# Mutating a helical minibinder against a Bordetella DUF306 protein

The target is a DUF306 domain-containing protein from Bordetella: MFFSRTRRLACVFAAVAALSACARPLQPDLAQARYQPAYASDFLAQTNWVLARWSRPGGTLRPIPRNDGRERPITISFVHEGMQLRVAGYAGCNTYSSTYTVANGDLIVTAAPVATRMACQRPELNQLEQDFLASLTRIRGTSVDNAGNPRRLSLSLDNGDVLDFARADMGH

The starting design is a minibinder of 67 residues: MINLSEEEYYREFLEFMEEHNRLRKEYHKNGPSEEAIREFYELLEEYRDKLGEGLIEYMEEFFFRPQ

The site centres on target strands that present the nonpolar Val50, Ala52 and Ala166, alongside Arg53 and Arg152. Target loops flank them, one including Leu61 through Pro73 and another forming the tail from Ala168 to His172. The binder's first helix lies across the strands, while its third helix reaches the target's Pro73 and tail. All structures and effects on binding described here come from computer modelling, not from measurement. Each design is made from the running best, initially the starting sequence.

Design 1. F13W, in the first helix, comes out far behind the start in the prediction. The binder's Phe13 rests on the target's Val50, Ala52 and Ala166, but with tryptophan there is no reliable bound arrangement. The larger ring probably cannot fit between helix and strands. The mutation is dropped.

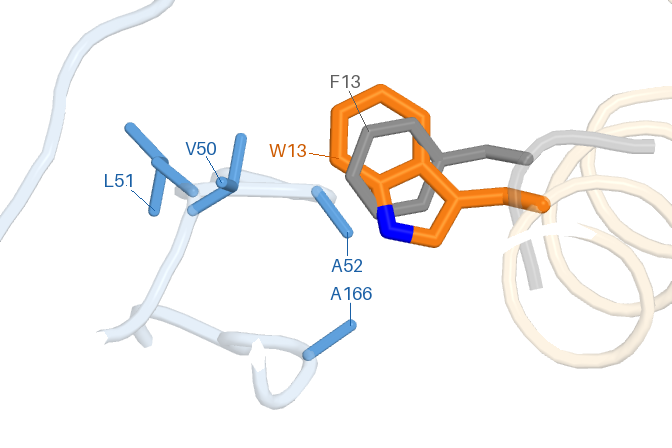
F13W beside the target's Val50, Ala52 and Ala166, with the old side chain gray, the new one orange and target residues blue. Here and below, any dashes link polar atoms that lie close in one sampled model; a bond that most other predictions lack is treated as absent in the text.

Design 2. With E18D, the binder comes out ahead in the prediction and becomes the running best. Both acids form salt bridges from the first helix to the target's Arg151 and Arg152, so the contacts alone do not explain the gain. Aspartate, one methylene shorter, may give up less flexibility to hold the same pair.

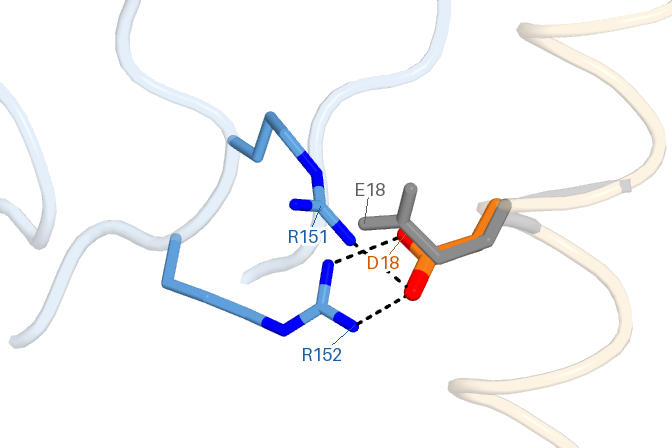
E18D with the target's Arg151 and Arg152.

Design 3. Q67E comes out level with the running best and is not kept. The binder's terminal glutamine grazes the target's Gly171 and His172, whereas glutamate grazes Met170. The binder's Asn21 also loses a hydrogen bond to that methionine's backbone, at no evident net cost.

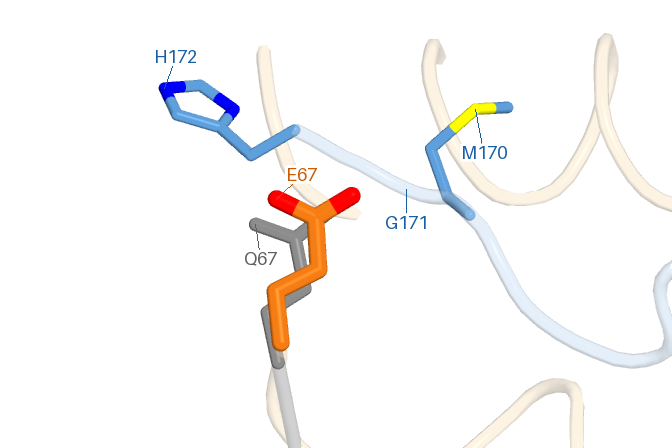
Q67E near the target's Met170, Gly171 and His172.

Design 4. Together, Y10R, K50H, E53R and L55A fall far behind in the prediction and are discarded. The original residues touch the target at Ala52 and Arg53, Asn67 (lightly), Arg70 and Pro73, respectively; the variant cannot be placed with confidence. New arginines near target arginines may be repelled, and alanine offers less nonpolar surface than leucine, but no single mutation can be blamed.

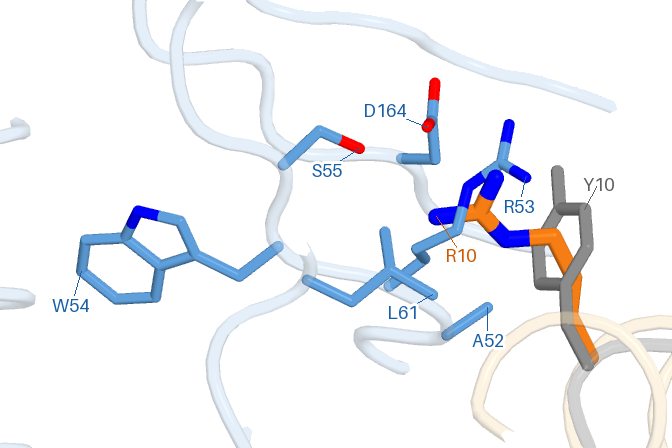
Y10R, with the variant laid onto the earlier pose, near the target's Ala52, Arg53 and Asp164.

Design 5. F62N, in the third helix, comes out ahead in the prediction and joins E18D in the running best. Phenylalanine lies against the target's Asn48, Ala168 and Asp169, while asparagine meets Met170. The binder's Asn21 leaves that methionine to contact the target's Ala168 and hydrogen-bond to the Asp169 backbone, and the binder's Glu7 gains a salt bridge to the target's Arg53. Removing the ring may let the tail settle more favorably against the first helix.

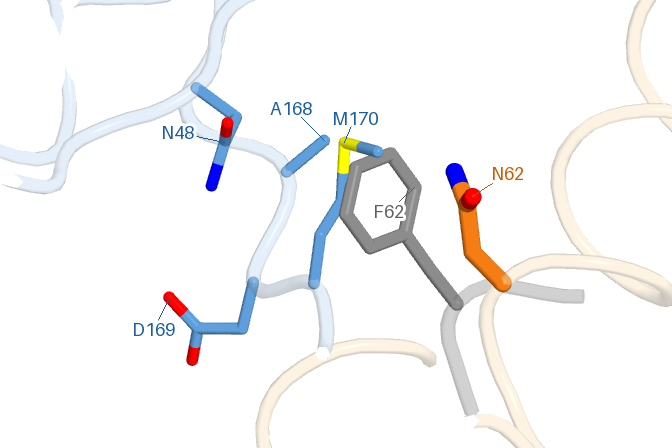
F62N among the target's Asn48, Ala168, Asp169 and Met170.

Design 6. The prediction is essentially unchanged by R65K, so arginine stays. In the binder's terminal loop, arginine brushes the target's Met170 and Gly171, and lysine sits more closely against Gly171. The binder's Glu53 gains a salt bridge to the target's Arg70, showing that an added ion pair need not improve a design.

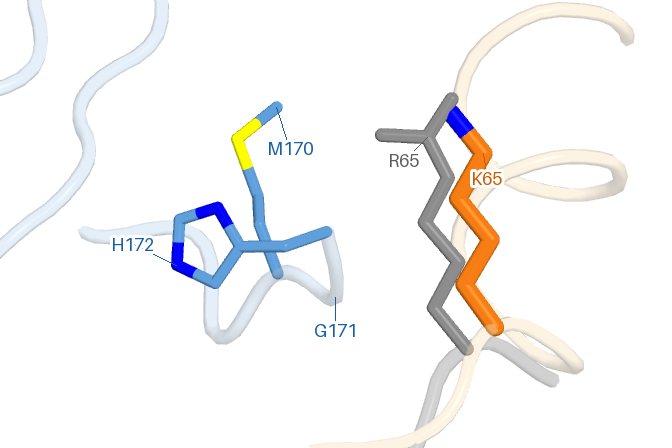
R65K beside the target's Met170, Gly171 and His172.

Design 7. The combination F13V, K25R, E53D and N62F comes out behind in the prediction and is set aside. The binder's Val13 keeps only the target's Ala52 from phenylalanine's partners, Arg25 gains the target's Met170, and Asp53 trades the target's Arg70 for a glancing contact with Asn67. The restored Phe62 returns to the target's Asn48, Ala168 and Asp169, and the binder's Asn21 loses its hold on the latter two. Reversing the previous gain plausibly contributes, though the mutations are not separated.

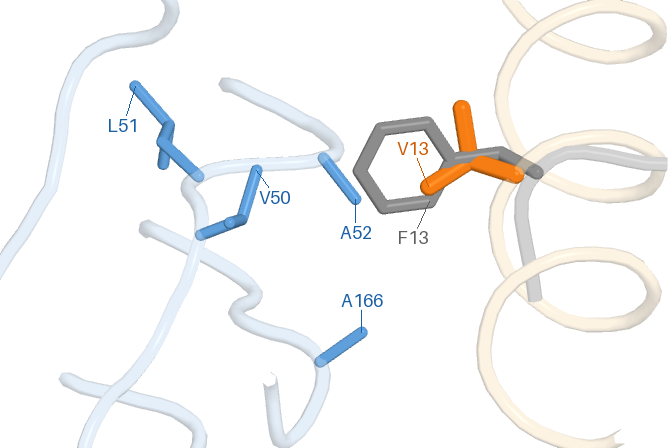
F13V with the target's Val50, Ala52 and Ala166.

Design 8. N62M ties with the running best in the prediction and is not adopted. The side chain moves from the target's Met170 to Asn48, Ala168 and Asp169, while the binder's Asn21 exchanges the target's Ala168 for Met170. Methionine thus shares phenylalanine's partners without its penalty. Touching that patch appears acceptable, and the rigidity of a ring may be the drawback.

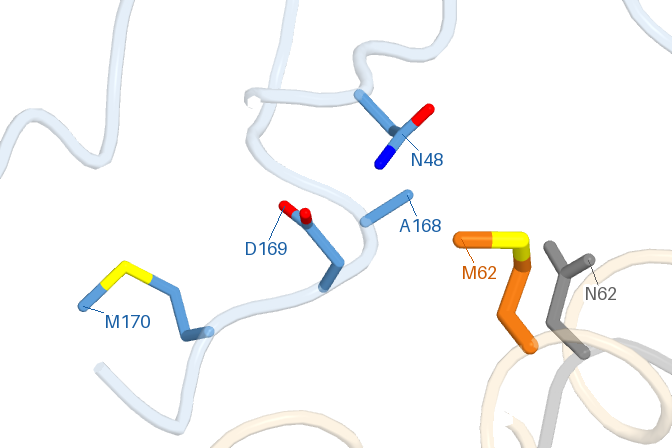
N62M among the target's Asn48, Ala168, Asp169 and Met170.

Design 9. The combination F13V, H20Y, E53D and N62V comes out ahead in the prediction, and all four enter the running best. The binder's Val13 again retains only the target's Ala52, and Asp53 gives up the target's Arg70. Like the residues they replace, Tyr20 skims the target's Asp169 and Val62 contacts its Met170. Meanwhile the binder's Glu6 gains the target's Pro63 and a hydrogen bond to the Ile64 backbone, and the binder's Tyr9 meets that isoleucine too. Closer engagement of this loop may account for the gain. Design 7 shares F13V and E53D, so the contrast lies at binder positions 20, 25 and 62.

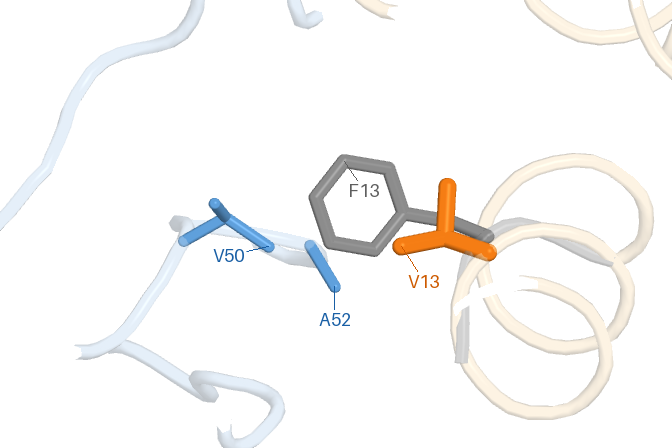
F13V, with the old binder laid onto the new pose, beside the target's Val50 and Ala52.

Design 10. I2V, V13F, Y20H and V62Y put the binder behind in the prediction, and none is retained. Binder positions 2 and 20 make little contact either way. Phe13 regains the target's Val50 and Ala166, while Tyr62 replaces contact with the target's Met170 by contact with Ala168 and Asp169 and a hydrogen bond to Asn48. However, the binder's Glu6 and Tyr9 lose their links to the target's Pro63 and Ile64. The larger side chains may draw the binder away from that loop.

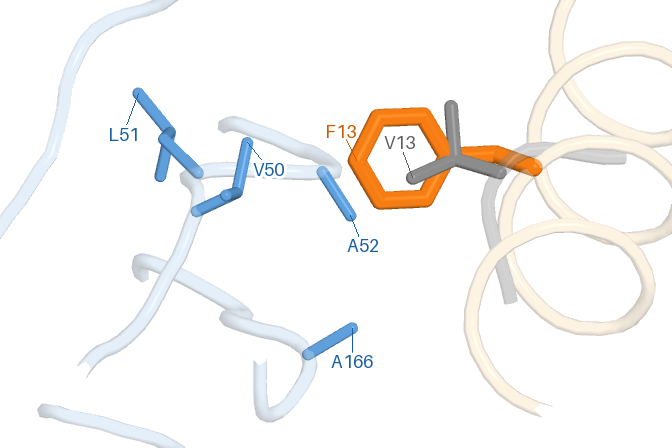
V13F with the target's Val50, Ala52 and Ala166.

Design 11. E39N makes no appreciable difference to the prediction and is not kept. This position lies in the binder's second helix, where neither glutamate nor the neutral asparagine touches the target consistently.

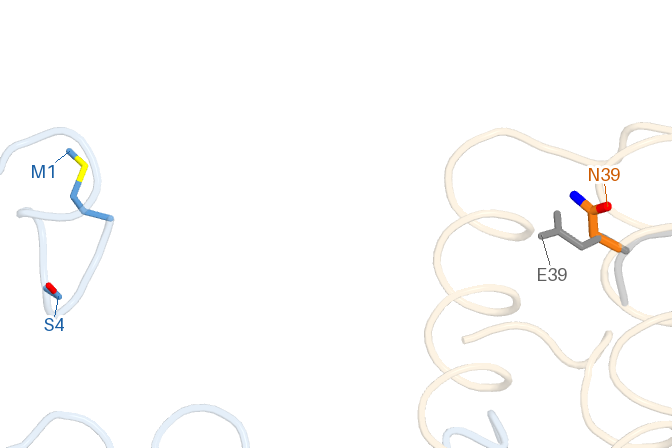
E39N, drawn with the target's Met1 and Ser4.

Design 12. E39H comes out even with the running best, which stands. Histidine's ring finds no more lasting contact with the target than glutamate does.

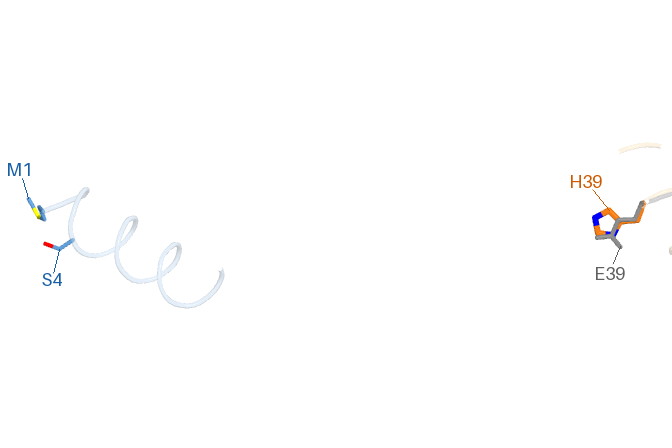
E39H, drawn with the target's Met1 and Ser4.

Design 13. With E39S, the prediction holds level, and glutamate remains. The small serine also lacks a steady target partner. Three different replacements suggest that this position has little bearing on the interface.

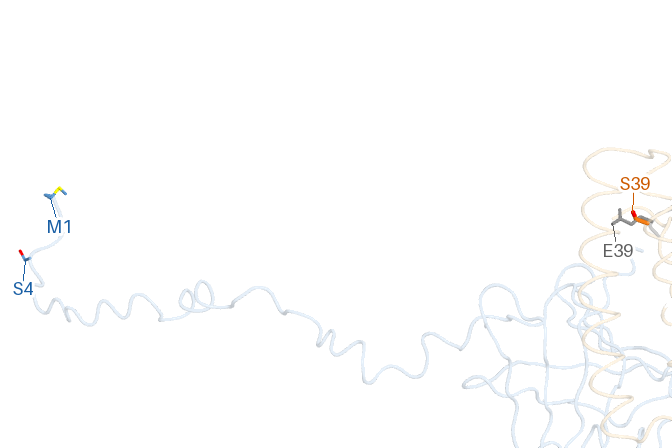
E39S, drawn with the target's Met1 and Ser4.

Design 14. R65K, now made on design 9, comes out level and is left out. A faint contact shifts from the target's Met170 to Gly171, and the binder's Arg24 loses its hydrogen bond to the backbone of the target's Asp169. Either basic residue seems acceptable at this edge.

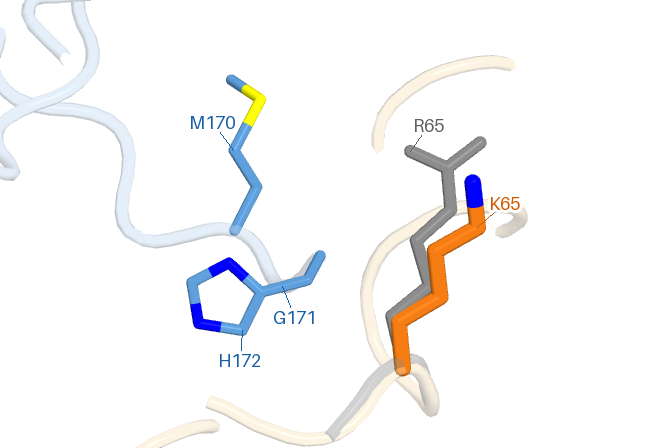
R65K near the target's Met170, Gly171 and His172.

Design 15. I2R, E6D, Y10D and Y41R together come out far behind in the prediction and are discarded. No dependable complex emerges. The binder's Ile2 and Tyr41 make little or no contact, but its Glu6 grips the target's Leu61, Pro63, Ile64 and Arg66, and its Tyr10 covers the target's Ala52, Arg53 and Asp164. Aspartate may be too short at position 6, and at position 10 it replaces a ring with a charge near another acid. Their individual effects cannot be distinguished.

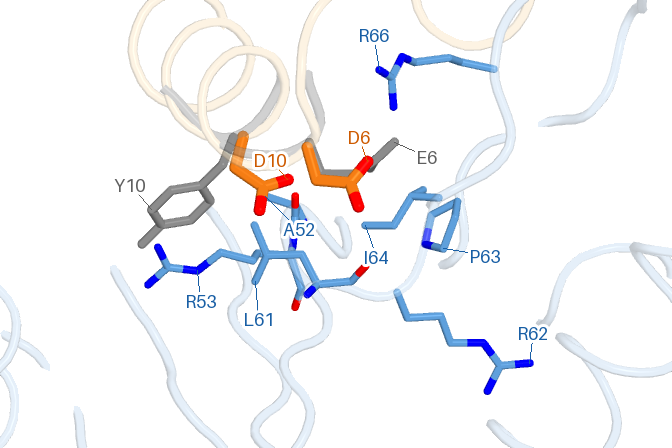
E6D and Y10D, with the variant laid onto the earlier pose, near the target's Ala52, Arg53, Ile64 and Arg66.

Design 16. R22L leaves the prediction about where it was and is not carried forward. Although this position belongs to the binder's first helix, neither arginine nor leucine engages the target steadily, so the added nonpolar surface probably has nothing to cover.

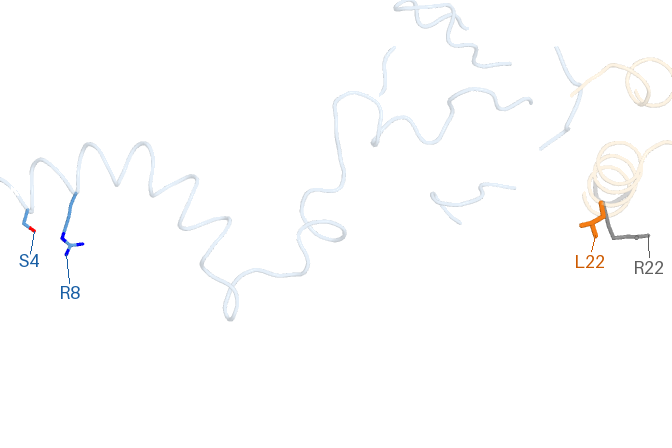
R22L, drawn with the target's Ser4 and Arg8.

Design 17. Y10I comes out far behind in the prediction, and tyrosine stays. Isoleucine keeps the target's Ala52 but exchanges Arg53 and Asp164 for Arg152 and Ala166 as the binder shifts. Despite new contacts near the binder's amino terminus, its Glu6 loses the target's Pro63 and Ile64, and its Glu7 loses the salt bridge to the target's Arg53. This single mutation suggests that hydrophobicity is not enough: tyrosine's long, flat side chain seems to position the helix.

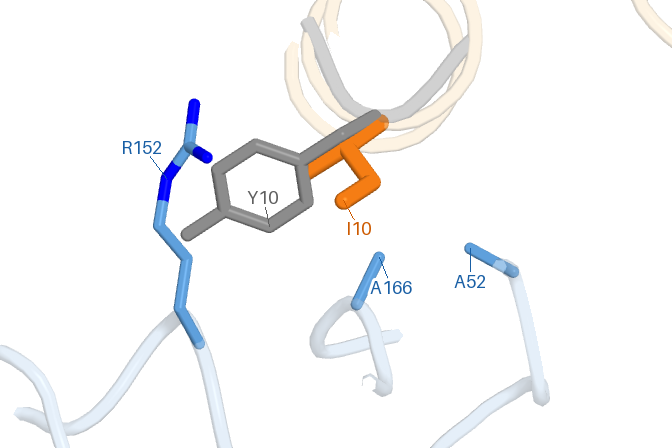
Y10I, with the old binder laid onto the new pose, beside the target's Ala52, Arg152 and Ala166.

The overall best is design 9, which carries F13V, E18D, H20Y, E53D and F62V relative to the start. It comes out far ahead of the start in the prediction, with a confidently modelled interface.

Its sequence is: MINLSEEEYYREVLEFMDEYNRLRKEYHKNGPSEEAIREFYELLEEYRDKLGDGLIEYMEEVFFRPQ

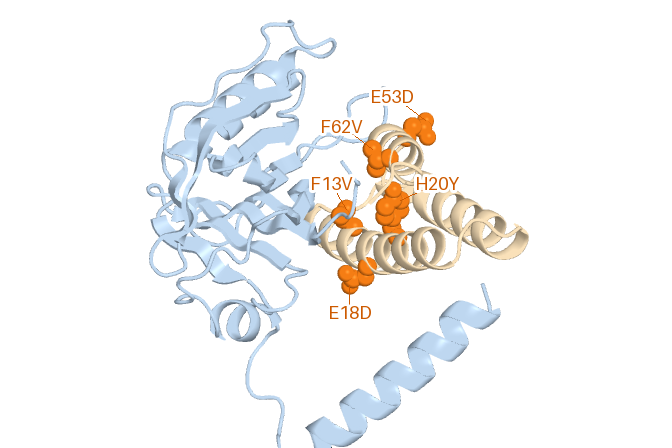
The final complex, with the target pale blue, the binder pale orange and side chains that differ from the start as orange spheres.

Against this target, the predictions favor an interface carried mainly by the binder's first helix. Its centre needs Tyr10 over the target's Ala52 and Arg53, with the nonpolar binder residues Val13, Leu14 and Met17 covering the strands. Acids suit the surrounding arginines: the binder's Glu6 pairs with the target's Arg66 and holds the adjacent loop, its Glu7 pairs with Arg53, and its Asp18, preferred to glutamate, pairs with Arg151 and Arg152. The binder's polar Asn21 and Arg24 hydrogen-bond to the backbone of the target's tail. From the third helix, Leu55 and Tyr58 rest on the target's Pro73, while a compact residue at binder position 62 meets the target's Met170.

The predictions argue against replacing Tyr10, putting tryptophan at position 13 and, less firmly, using an aromatic ring at position 62. Val13, Tyr20, Asp53 and Val62 are supported only as a group, and the mutations tried at binder positions 22, 39, 65 and 67 offer no predicted benefit.